Designing an antibody Fv against an HTH HARE-type domain

A tyrosine on one helix, followed closely by two methionines, offers a binder a patch of aromatic and nonpolar surface on this target, an HTH HARE-type domain-containing protein from Bacteroidota. Lysines and arginines lie around it. All structures and binding effects here are computed rather than measured, so any may be mistaken.

Target sequence: MLNKLTLHEAIIEVLESKPGKKATTQEIASEINSKKLYIRKDKQQLPAYQVMMRTKLAKGRYHHLFDFMEPDIVKLKNIYTLK

Starting Fv: VH: QVQLVQSGAEVKKPGSSVKVSCKASGGSLSDYAYGWVRQAPGQGLEWVGSVYFGNGYTNYARKFQGRVTITADKSSNIAYMELTSLRFEDTAVYYCARDSDELLEISNNEDPLIMDVWGQGTTVTVSS VL: QSALTQPPSASGSPGQSVTISCTGTYNNIGYSDYVSWYQQHAGKVPKLMIFEVSKRPSGVPDRFSGSKSGNTASLTVSGLQAEDEADYYCSSVDIKGTTLVFGGGTKLTVL

Here is the predicted structure of the unmutated complex.
């Protein structure tokens, strides 16, 4: 079964609805899990550390989308619609 | 097949700087991250930092923040690591490394750097 | 001082199994499946043996296996051979930062 969203797209969807477009990695993971915005292949819950890894690390791939504010806050950068 | 070729050995005085290069060959490499790991004589591996070629993003171990600069030159496929204010303790072999295409294809992991292609290492000796 | 604790040495006879432990904390081994093992023969560059706790790159024999439980990762080398004599390092992502952390290394001796 394919996810409709990639993980970084699911994170964007969560943050777009948040005040200041920011939330903790735990809040983001919890909302993705509860709304099933992204389901892991092993069907286990998405842990907060994977949100951190995708937004802060990911070999730098997604740094054009997110700011990471220590210790655990992700903020969506001001970007225009990419569509 | 990708290969990483590093610059030659360096002998430096305390307080000076060294810049080590790592040239990738054997494929298109702009979408990879390159990591730097060092090994002091008789000691273990120690993470220094990384650069992602795609946008130049760097990530440094806290121990080295303020003294290390890691850069990438997309046009030449060369990554660089510069370490300033050298001390005797910086004497080590400095390795660059990255994922192979095979690992990217079989790993369910887009996130952390997995280092299975290694440069030959560059010996940096800090001596008075 | 290494962020991950490994025994400084291990040994076994040809054909035996040896297990090398790698103990960290909740911030690394305990939280992440991004755990790797590297083999380094004397005078050589490190070679990746295991990634994502238990996966093997192509060309690594299946007698090398990995696992983890809680904050401890383990590398098991079964059917021990003379060429397995090397230094072995574990590594993990540390969630407090963006860094990889390494164990101090284990010298495996084949008797």
């Amino acid at each position: 079964m394919l996810n409709k969203l990639t993980l970084h797209e699911a994170i964007i969807e969560v943050l777009e609805s948040k005040p200041g477009k920011k939330a903790t990695t735990q809040e983001i993971a919890s909302e993705i899990n509860s709304k099933k915005l992204y389901i892991r292949k092993d069907k286990q819950q998405l842990p907060a550390y994977q949100v951190m890894m995708r937004t802060k690390l990911a070999k730098g791939r997604y740094h054009h989308l997110f700011d990471f504010m220590e210790p655990d806050i992700v903020k969506l950068k001001n970007i225009y619609t990419l569509k | 097949q990708v290969q990483l070729v590093q610059s030659g050995a360096e002998v430096k005085k305390p307080g000076s700087s060294v810049k080590v290069s790592c040239k990738a060959s054997g494929g298109s490499l702009s979408d990879y991250a390159y990591g730097w790991v060092r090994q002091a004589p008789g000691q273990g591996l120690e993470w220094v930092g990384s650069v992602y070629f795609g946008n130049g993003y760097t990530n440094y171990a806290r121990k080295f923040q303020g003294r290390v600069t890691i850069t990438a030159d997309k046009s030449s496929n060369i990554a660089y690591m510069e370490l300033t204010s050298l001390r005797f303790e910086d004497t080590a072999v400095y390795y660059c490394a990255r994922d192979s295409d095979e690992l990217l294809e079989i790993s369910n992991n887009e996130d952390p750097l997995i280092m299975d292609v290694w440069g030959q290492g560059t010996t940096v000796t800090v001596s008075s | 001082q290494s962020a991950l604790t490994q025994p400084p040495s291990a040994s076994g006879s040809p054909g035996q199994s040896v297990t090398i432990s790698c103990t960290g904390t909740y911030n690394n081994i305990g939280y992440s499946d991004y755990v790797s093992w590297y083999q380094q023969h004397a005078g050589k560059v490190p070679k990746l043996m295991i990634f994502e706790v238990s996966k093997r790159p192509s060309g690594v024999p299946d007698r090398f296996s990995g696992s983890k439980s809680g904050n401890t990762a383990s590398l098991t080398v079964s059917g021990l051979q003379a060429e397995d004599e090397a230094d072995y390092y574990c590594s993990s992502v540390d969630i407090k930062g963006t860094t990889l952390v390494f164990g101090g290394g284990t010298k495996l001796t084949v008797l």

Numbering runs sequentially along each chain. At the start, the light chain covers target Tyr49 and Met53, while heavy-chain residues gather around target Lys59. Each mutant is made from and compared with the reference, the best design so far, initially this Fv.

What does heavy-chain Tyr57→Phe do?

Result: Predicted affinity decreases. This CDR-H2 tyrosine rests against target His63, and the mutant cannot be placed reliably. Only a hydroxyl is removed, so a polar tip may matter here, although the tyrosine shows no hydrogen bond.

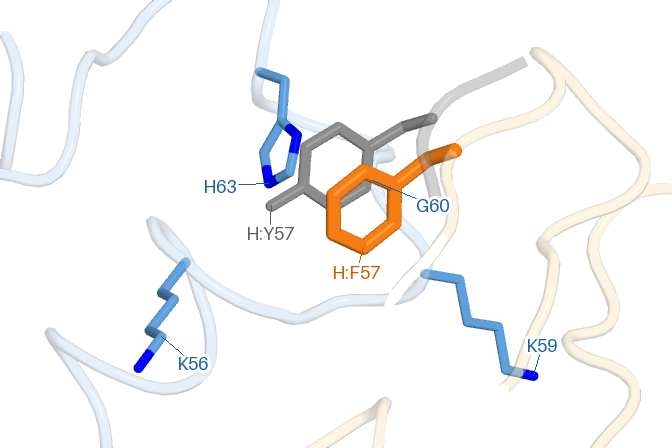
Heavy-chain Tyr57→Phe near target Lys59, Gly60 and His63, with the old side chain gray, the new one orange and target residues blue. Each close-up shows one of several predicted models, with close polar atoms joined by dashes; the text follows the consensus of the predictions, so the two can differ.

How do heavy-chain Tyr57→Asp, Leu104→Glu and Pro112→Tyr fare together?

Result: Predicted affinity is essentially unchanged. Asp57 touches target Gly60 and hydrogen-bonds to His63. In CDR-H3, where neither old residue has a steady contact, Glu104 forms a salt bridge with target Lys59, and Tyr112 meets Met53 and Leu57. The pose shifts and adds hydrogen bonds to target Lys41, Asp42 and Arg61. More contacts bring no net gain, so the reference stays.

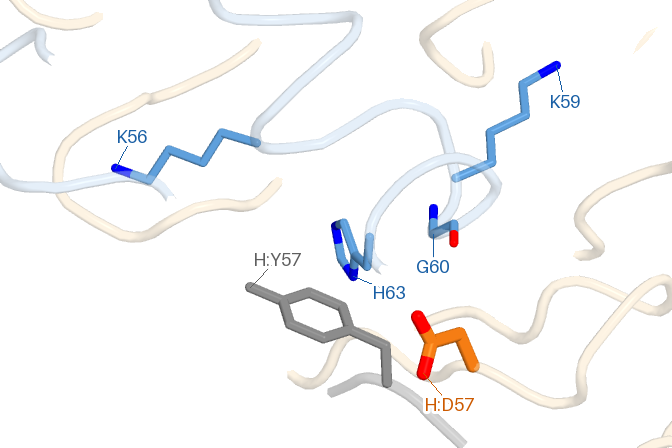
Heavy-chain Tyr57→Asp near target Lys59, Gly60 and His63.

What follows from heavy-chain Asp111→Lys?

Result: The modelled interface deteriorates. Asp111, in CDR-H3, lies against target Met53, while the lysine mutant has no dependable pose. Reversing the charge near target Arg54 plausibly introduces repulsion.

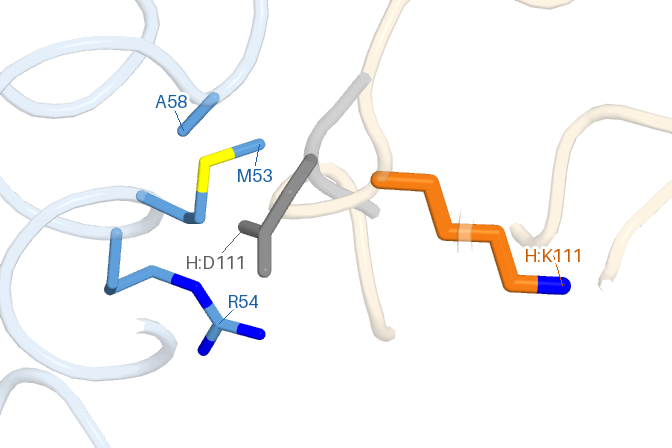
Heavy-chain Asp111→Lys, laid onto the reference pose, with target Met53, Arg54 and Ala58.

How does light-chain Thr98→His affect the complex?

Result: Predicted affinity decreases, and the placement becomes uncertain. Thr98, in CDR-L3, has no steady target contact to lose, so the contacts leave this unexplained. The larger ring may fit the loop poorly.

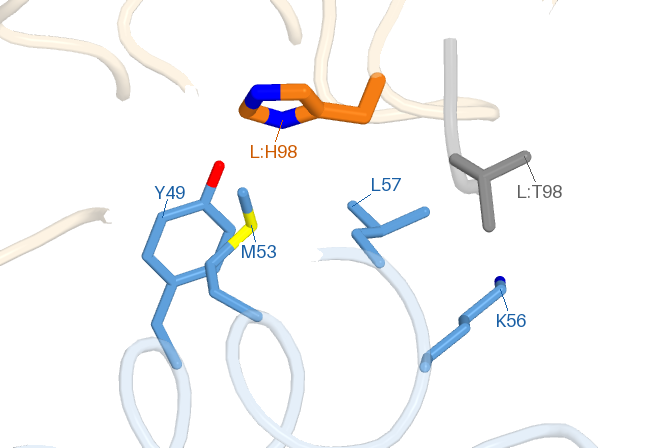
Light-chain Thr98→His with target Tyr49, Met53, Lys56 and Leu57.

What happens when heavy-chain Tyr52→Leu and Glu105→Lys join light-chain Tyr31→Phe?

Result: The modelled interface improves greatly, and this mutant becomes the reference. Heavy-chain Leu52, in CDR-H2, keeps the tyrosine's contact with target Lys59 and adds Arg61. Light-chain Phe31, in CDR-L1, stays on target Tyr49 and also reaches Met52, a good nonpolar partner for a ring. Heavy-chain position 105, in CDR-H3, has no steady contact before or after.

The pose also shifts. Heavy-chain Asp31 gains a salt bridge to target Arg61, while heavy-chain Asn108 and Asn109 gain hydrogen bonds to target Arg40 and Gln50, respectively. No single change can be credited.

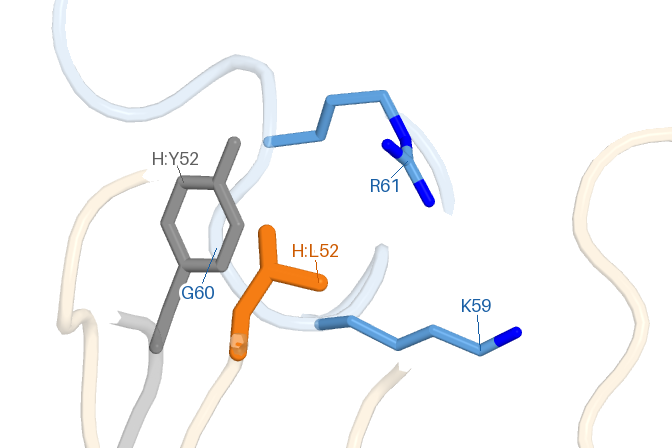
Heavy-chain Tyr52→Leu with target Lys59, Gly60 and Arg61.

What is the effect of heavy-chain Pro112→Arg?

Result: Predicted affinity decreases sharply. The proline's backbone hydrogen-bonds to target Lys59, whereas the mutant finds no reliable pose. Arginine may loosen the loop and brings positive charge toward a basic surface. Tyrosine is tolerated here alongside other changes, so charge is the likelier problem.

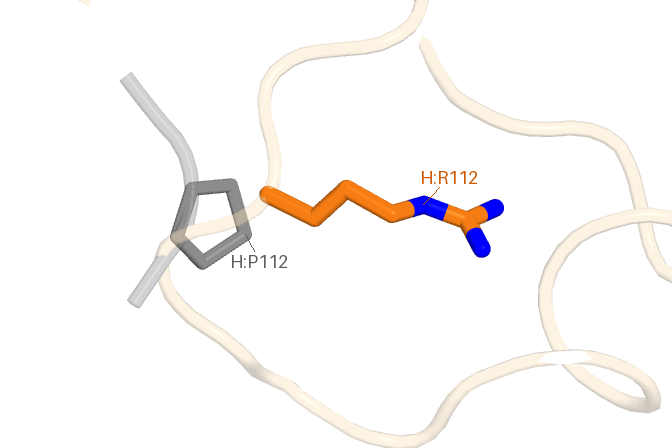
Heavy-chain Pro112→Arg, with no target residue close enough to be drawn.

What about heavy-chain Asp111→Tyr?

Result: The modelled interface deteriorates severely, leaving no trustworthy pose. In the current reference, Asp111 contacts target Ala58 and forms a salt bridge with Arg54. Tyrosine removes the charge and adds bulk. Together with the lysine mutant, this suggests that a small acidic side chain suits the position.

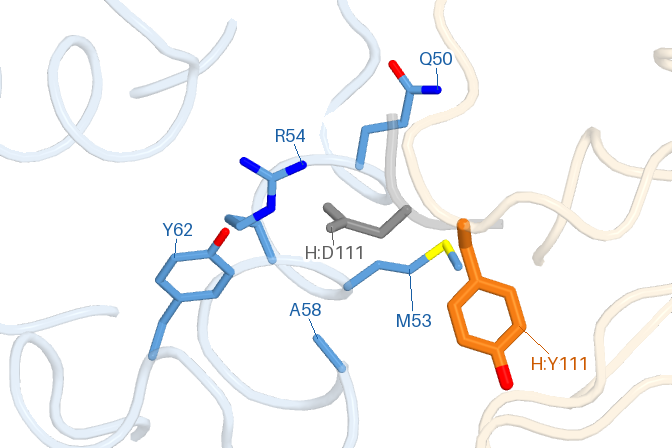
Heavy-chain Asp111→Tyr with target Met53, Arg54, Ala58 and Tyr62.

How do heavy-chain Ser28→Thr and Asn109→Glu perform with light-chain Tyr34→Pro?

Result: There is a large decrease in predicted affinity, and the binding position is unresolved. Heavy-chain Ser28, in CDR-H1, has no steady contact, but heavy-chain Asn109 hydrogen-bonds to target Tyr49 and Gln50. Light-chain Tyr34, in CDR-L1, covers target Tyr49 and Met53 and hydrogen-bonds to Gln50. Glutamate lacks asparagine's side-chain hydrogen-bond donor, and proline removes the aromatic ring while constraining the backbone. Either could be responsible.

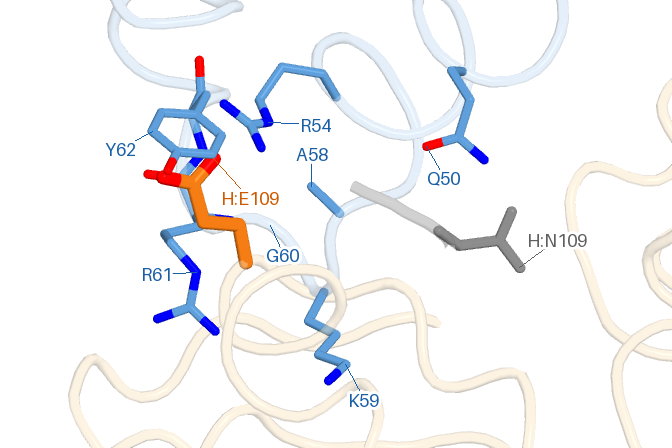
Heavy-chain Asn109→Glu, laid onto the reference pose, with target residues including Gln50, Arg54 and Tyr62.

What does light-chain Ile95→Phe do?

Result: Predicted affinity increases, making this the new reference. Ile95, in CDR-L3, touches target Met52 and makes a backbone hydrogen bond to Lys56. Phenylalanine keeps both and extends to Met53 and Leu57, so its broad ring probably covers the hydrophobic patch more fully. Contacts around target Tyr49 and Gln50 rearrange, with some gained and others lost, including the hydrogen bond from light-chain Asp33 to Tyr49.

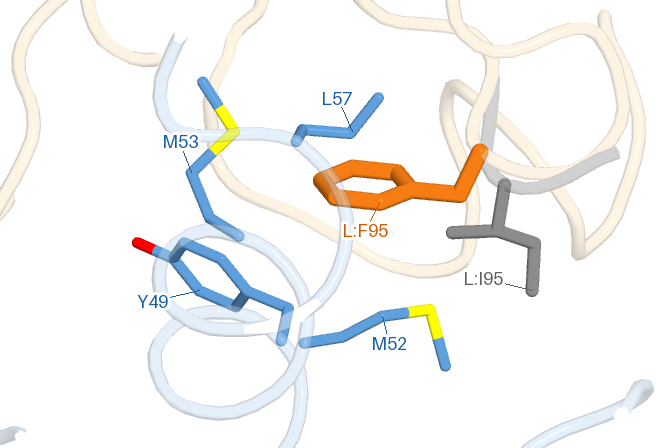
Light-chain Ile95→Phe with target Tyr49, Met52, Met53 and Leu57.

What comes of combining heavy-chain Asn55→Gln with light-chain Ser32→Leu and Phe95→Leu?

Result: The modelled interface deteriorates markedly, and no pose is convincing. Heavy-chain Asn55, in CDR-H2, only grazes target Lys59, Gly60 and Arg61. Light-chain Ser32 sits against target Tyr49, where leucine could crowd it, and light-chain Leu95 gives up the ring that spans Met52, Met53 and Leu57. The three effects cannot be separated.

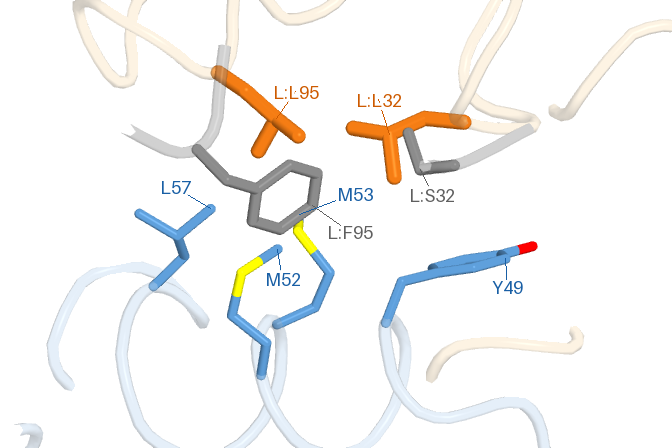
Light-chain Phe95→Leu and Ser32→Leu with target Tyr49, Met52, Met53 and Leu57.

How does light-chain Phe31→Tyr compare?

Result: Predicted affinity holds about level, and the reference keeps phenylalanine. Both rings lie against target Tyr49 and Met52, although heavy-chain Asn109 loses its packing against Tyr49. The hydroxyl seems to matter little, so its removal is unlikely to explain the earlier triple mutant's gain.

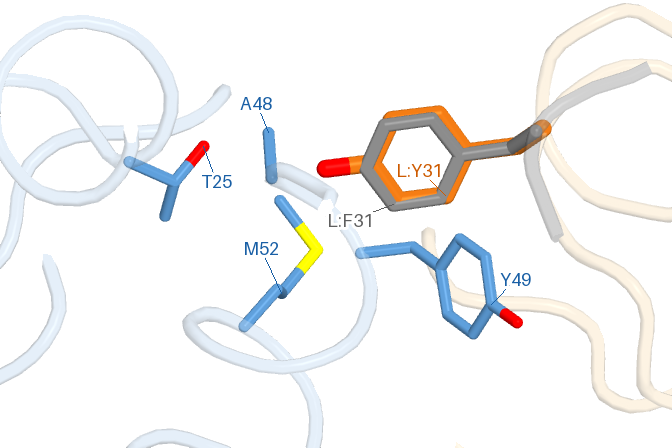
Light-chain Phe31→Tyr with target Ala48, Tyr49 and Met52.

What happens with heavy-chain Glu110→Tyr?

Result: The modelled interface deteriorates. Glu110, in CDR-H3, lies against target Leu7 and Tyr38, hydrogen-bonds to Tyr38, and bonds through its backbone to Arg54. Tyrosine holds no steady contact. Nearby heavy-chain residues gain contacts with target Lys41, Asp42 and Met53, but heavy-chain Leu52 leaves Lys59. The gains apparently cannot replace the glutamate's anchoring.

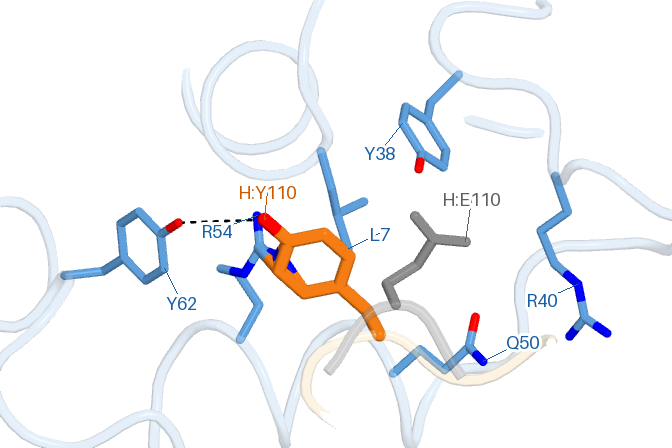
Heavy-chain Glu110→Tyr with target Leu7, Tyr38, Arg40 and Arg54.

What is the effect of heavy-chain Leu52→Tyr?

Result: The modelled interface improves, and the mutant takes over as the reference. Leucine by now touches only target Lys59. Tyrosine lies against both Lys59 and Arg61 and hydrogen-bonds to Arg61, probably because a ring with a polar tip suits these long, charged side chains. Heavy-chain Asn55 gains a hydrogen bond to the backbone of target Lys59, and heavy-chain Asp111 picks up Met53. Restoring the starting residue helps here, which suggests that the earlier triple mutant did not owe its gain to leucine.

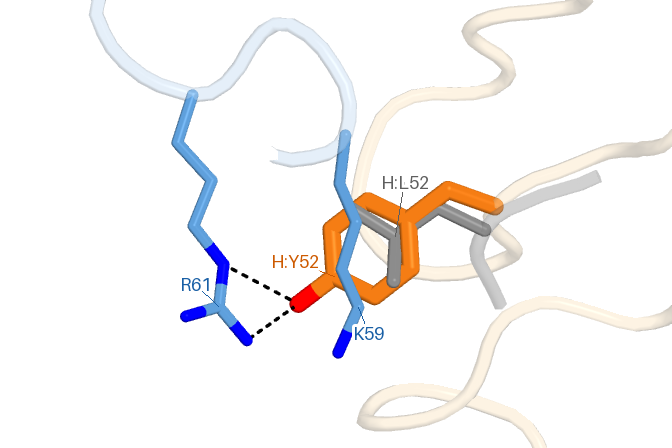
Heavy-chain Leu52→Tyr with target Lys59 and Arg61.

How does heavy-chain Pro112→Arg fare in this reference?

Result: Predicted affinity again decreases steeply. Proline now has no steady contact, and arginine merely brushes target Lys59. Heavy-chain Asn55 loses its bond to that lysine's backbone, and heavy-chain Glu110 loses its packing against target Leu7 and Tyr38. The harm thus appears indirect, perhaps through repulsion or an altered loop shape.

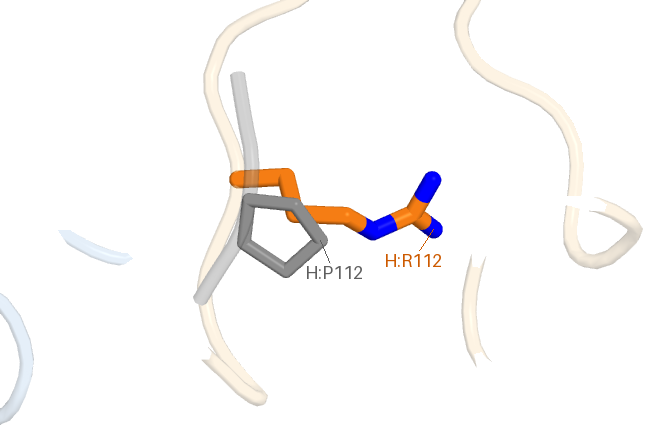
Heavy-chain Pro112→Arg, shown without target residues because none is near enough.

What does heavy-chain Glu110→Tyr do with heavy-chain Tyr52 in place?

Result: Predicted affinity decreases. This time the ring touches target Leu7, Tyr38, Arg40 and Gln50, but the glutamate's hydrogen bond to Tyr38 is gone. Tyrosine falls short with or without contacts, suggesting that this bond, or negative charge near the basic residues, matters more than extra packing.

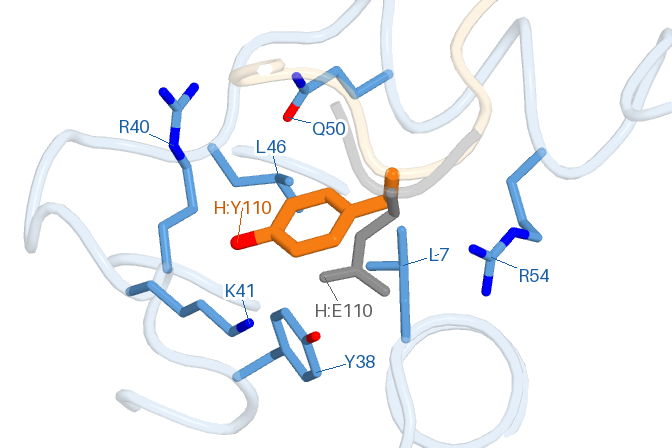
Heavy-chain Glu110→Tyr with target Leu7, Tyr38, Arg40 and Gln50.

The best design overall is the reference with heavy-chain Tyr52 restored. It differs from the start by heavy-chain Glu105→Lys and light-chain Tyr31→Phe and Ile95→Phe. Its interface is modelled with confidence, and its predicted affinity is far higher than the starting Fv's. Lys105 is never tested alone, so its contribution remains unknown.

Final Fv: VH: QVQLVQSGAEVKKPGSSVKVSCKASGGSLSDYAYGWVRQAPGQGLEWVGSVYFGNGYTNYARKFQGRVTITADKSSNIAYMELTSLRFEDTAVYYCARDSDELLKISNNEDPLIMDVWGQGTTVTVSS VL: QSALTQPPSASGSPGQSVTISCTGTYNNIGFSDYVSWYQQHAGKVPKLMIFEVSKRPSGVPDRFSGSKSGNTASLTVSGLQAEDEADYYCSSVDFKGTTLVFGGGTKLTVL

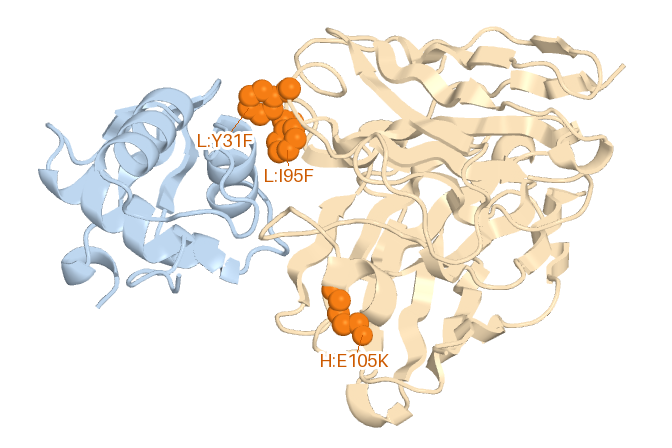
The whole final complex, with the target pale blue, the binder pale orange and side chains that differ from the start as orange spheres.

The predictions favor aromatic cover for the target's Tyr49, Met52, Met53 and Leu57: phenylalanine at light-chain 95, phenylalanine or tyrosine at light-chain 31, and probably the existing light-chain Tyr34. They favor acidic residues in CDR-H3, with heavy-chain Glu110 bonding to target Tyr38 and heavy-chain Asp111 pairing with target Arg54. Along target Lys59 to His63, they favor side chains with polar tips, notably tyrosines at heavy-chain 52 and 57.

They disfavor positive charge at heavy-chain 111 or 112, tyrosine in place of either of those acids, phenylalanine at heavy-chain 57 and histidine at light-chain 98. Heavy-chain Asn55 and Asn109 and light-chain Ser32 also seem worth keeping, though they are only changed in combinations.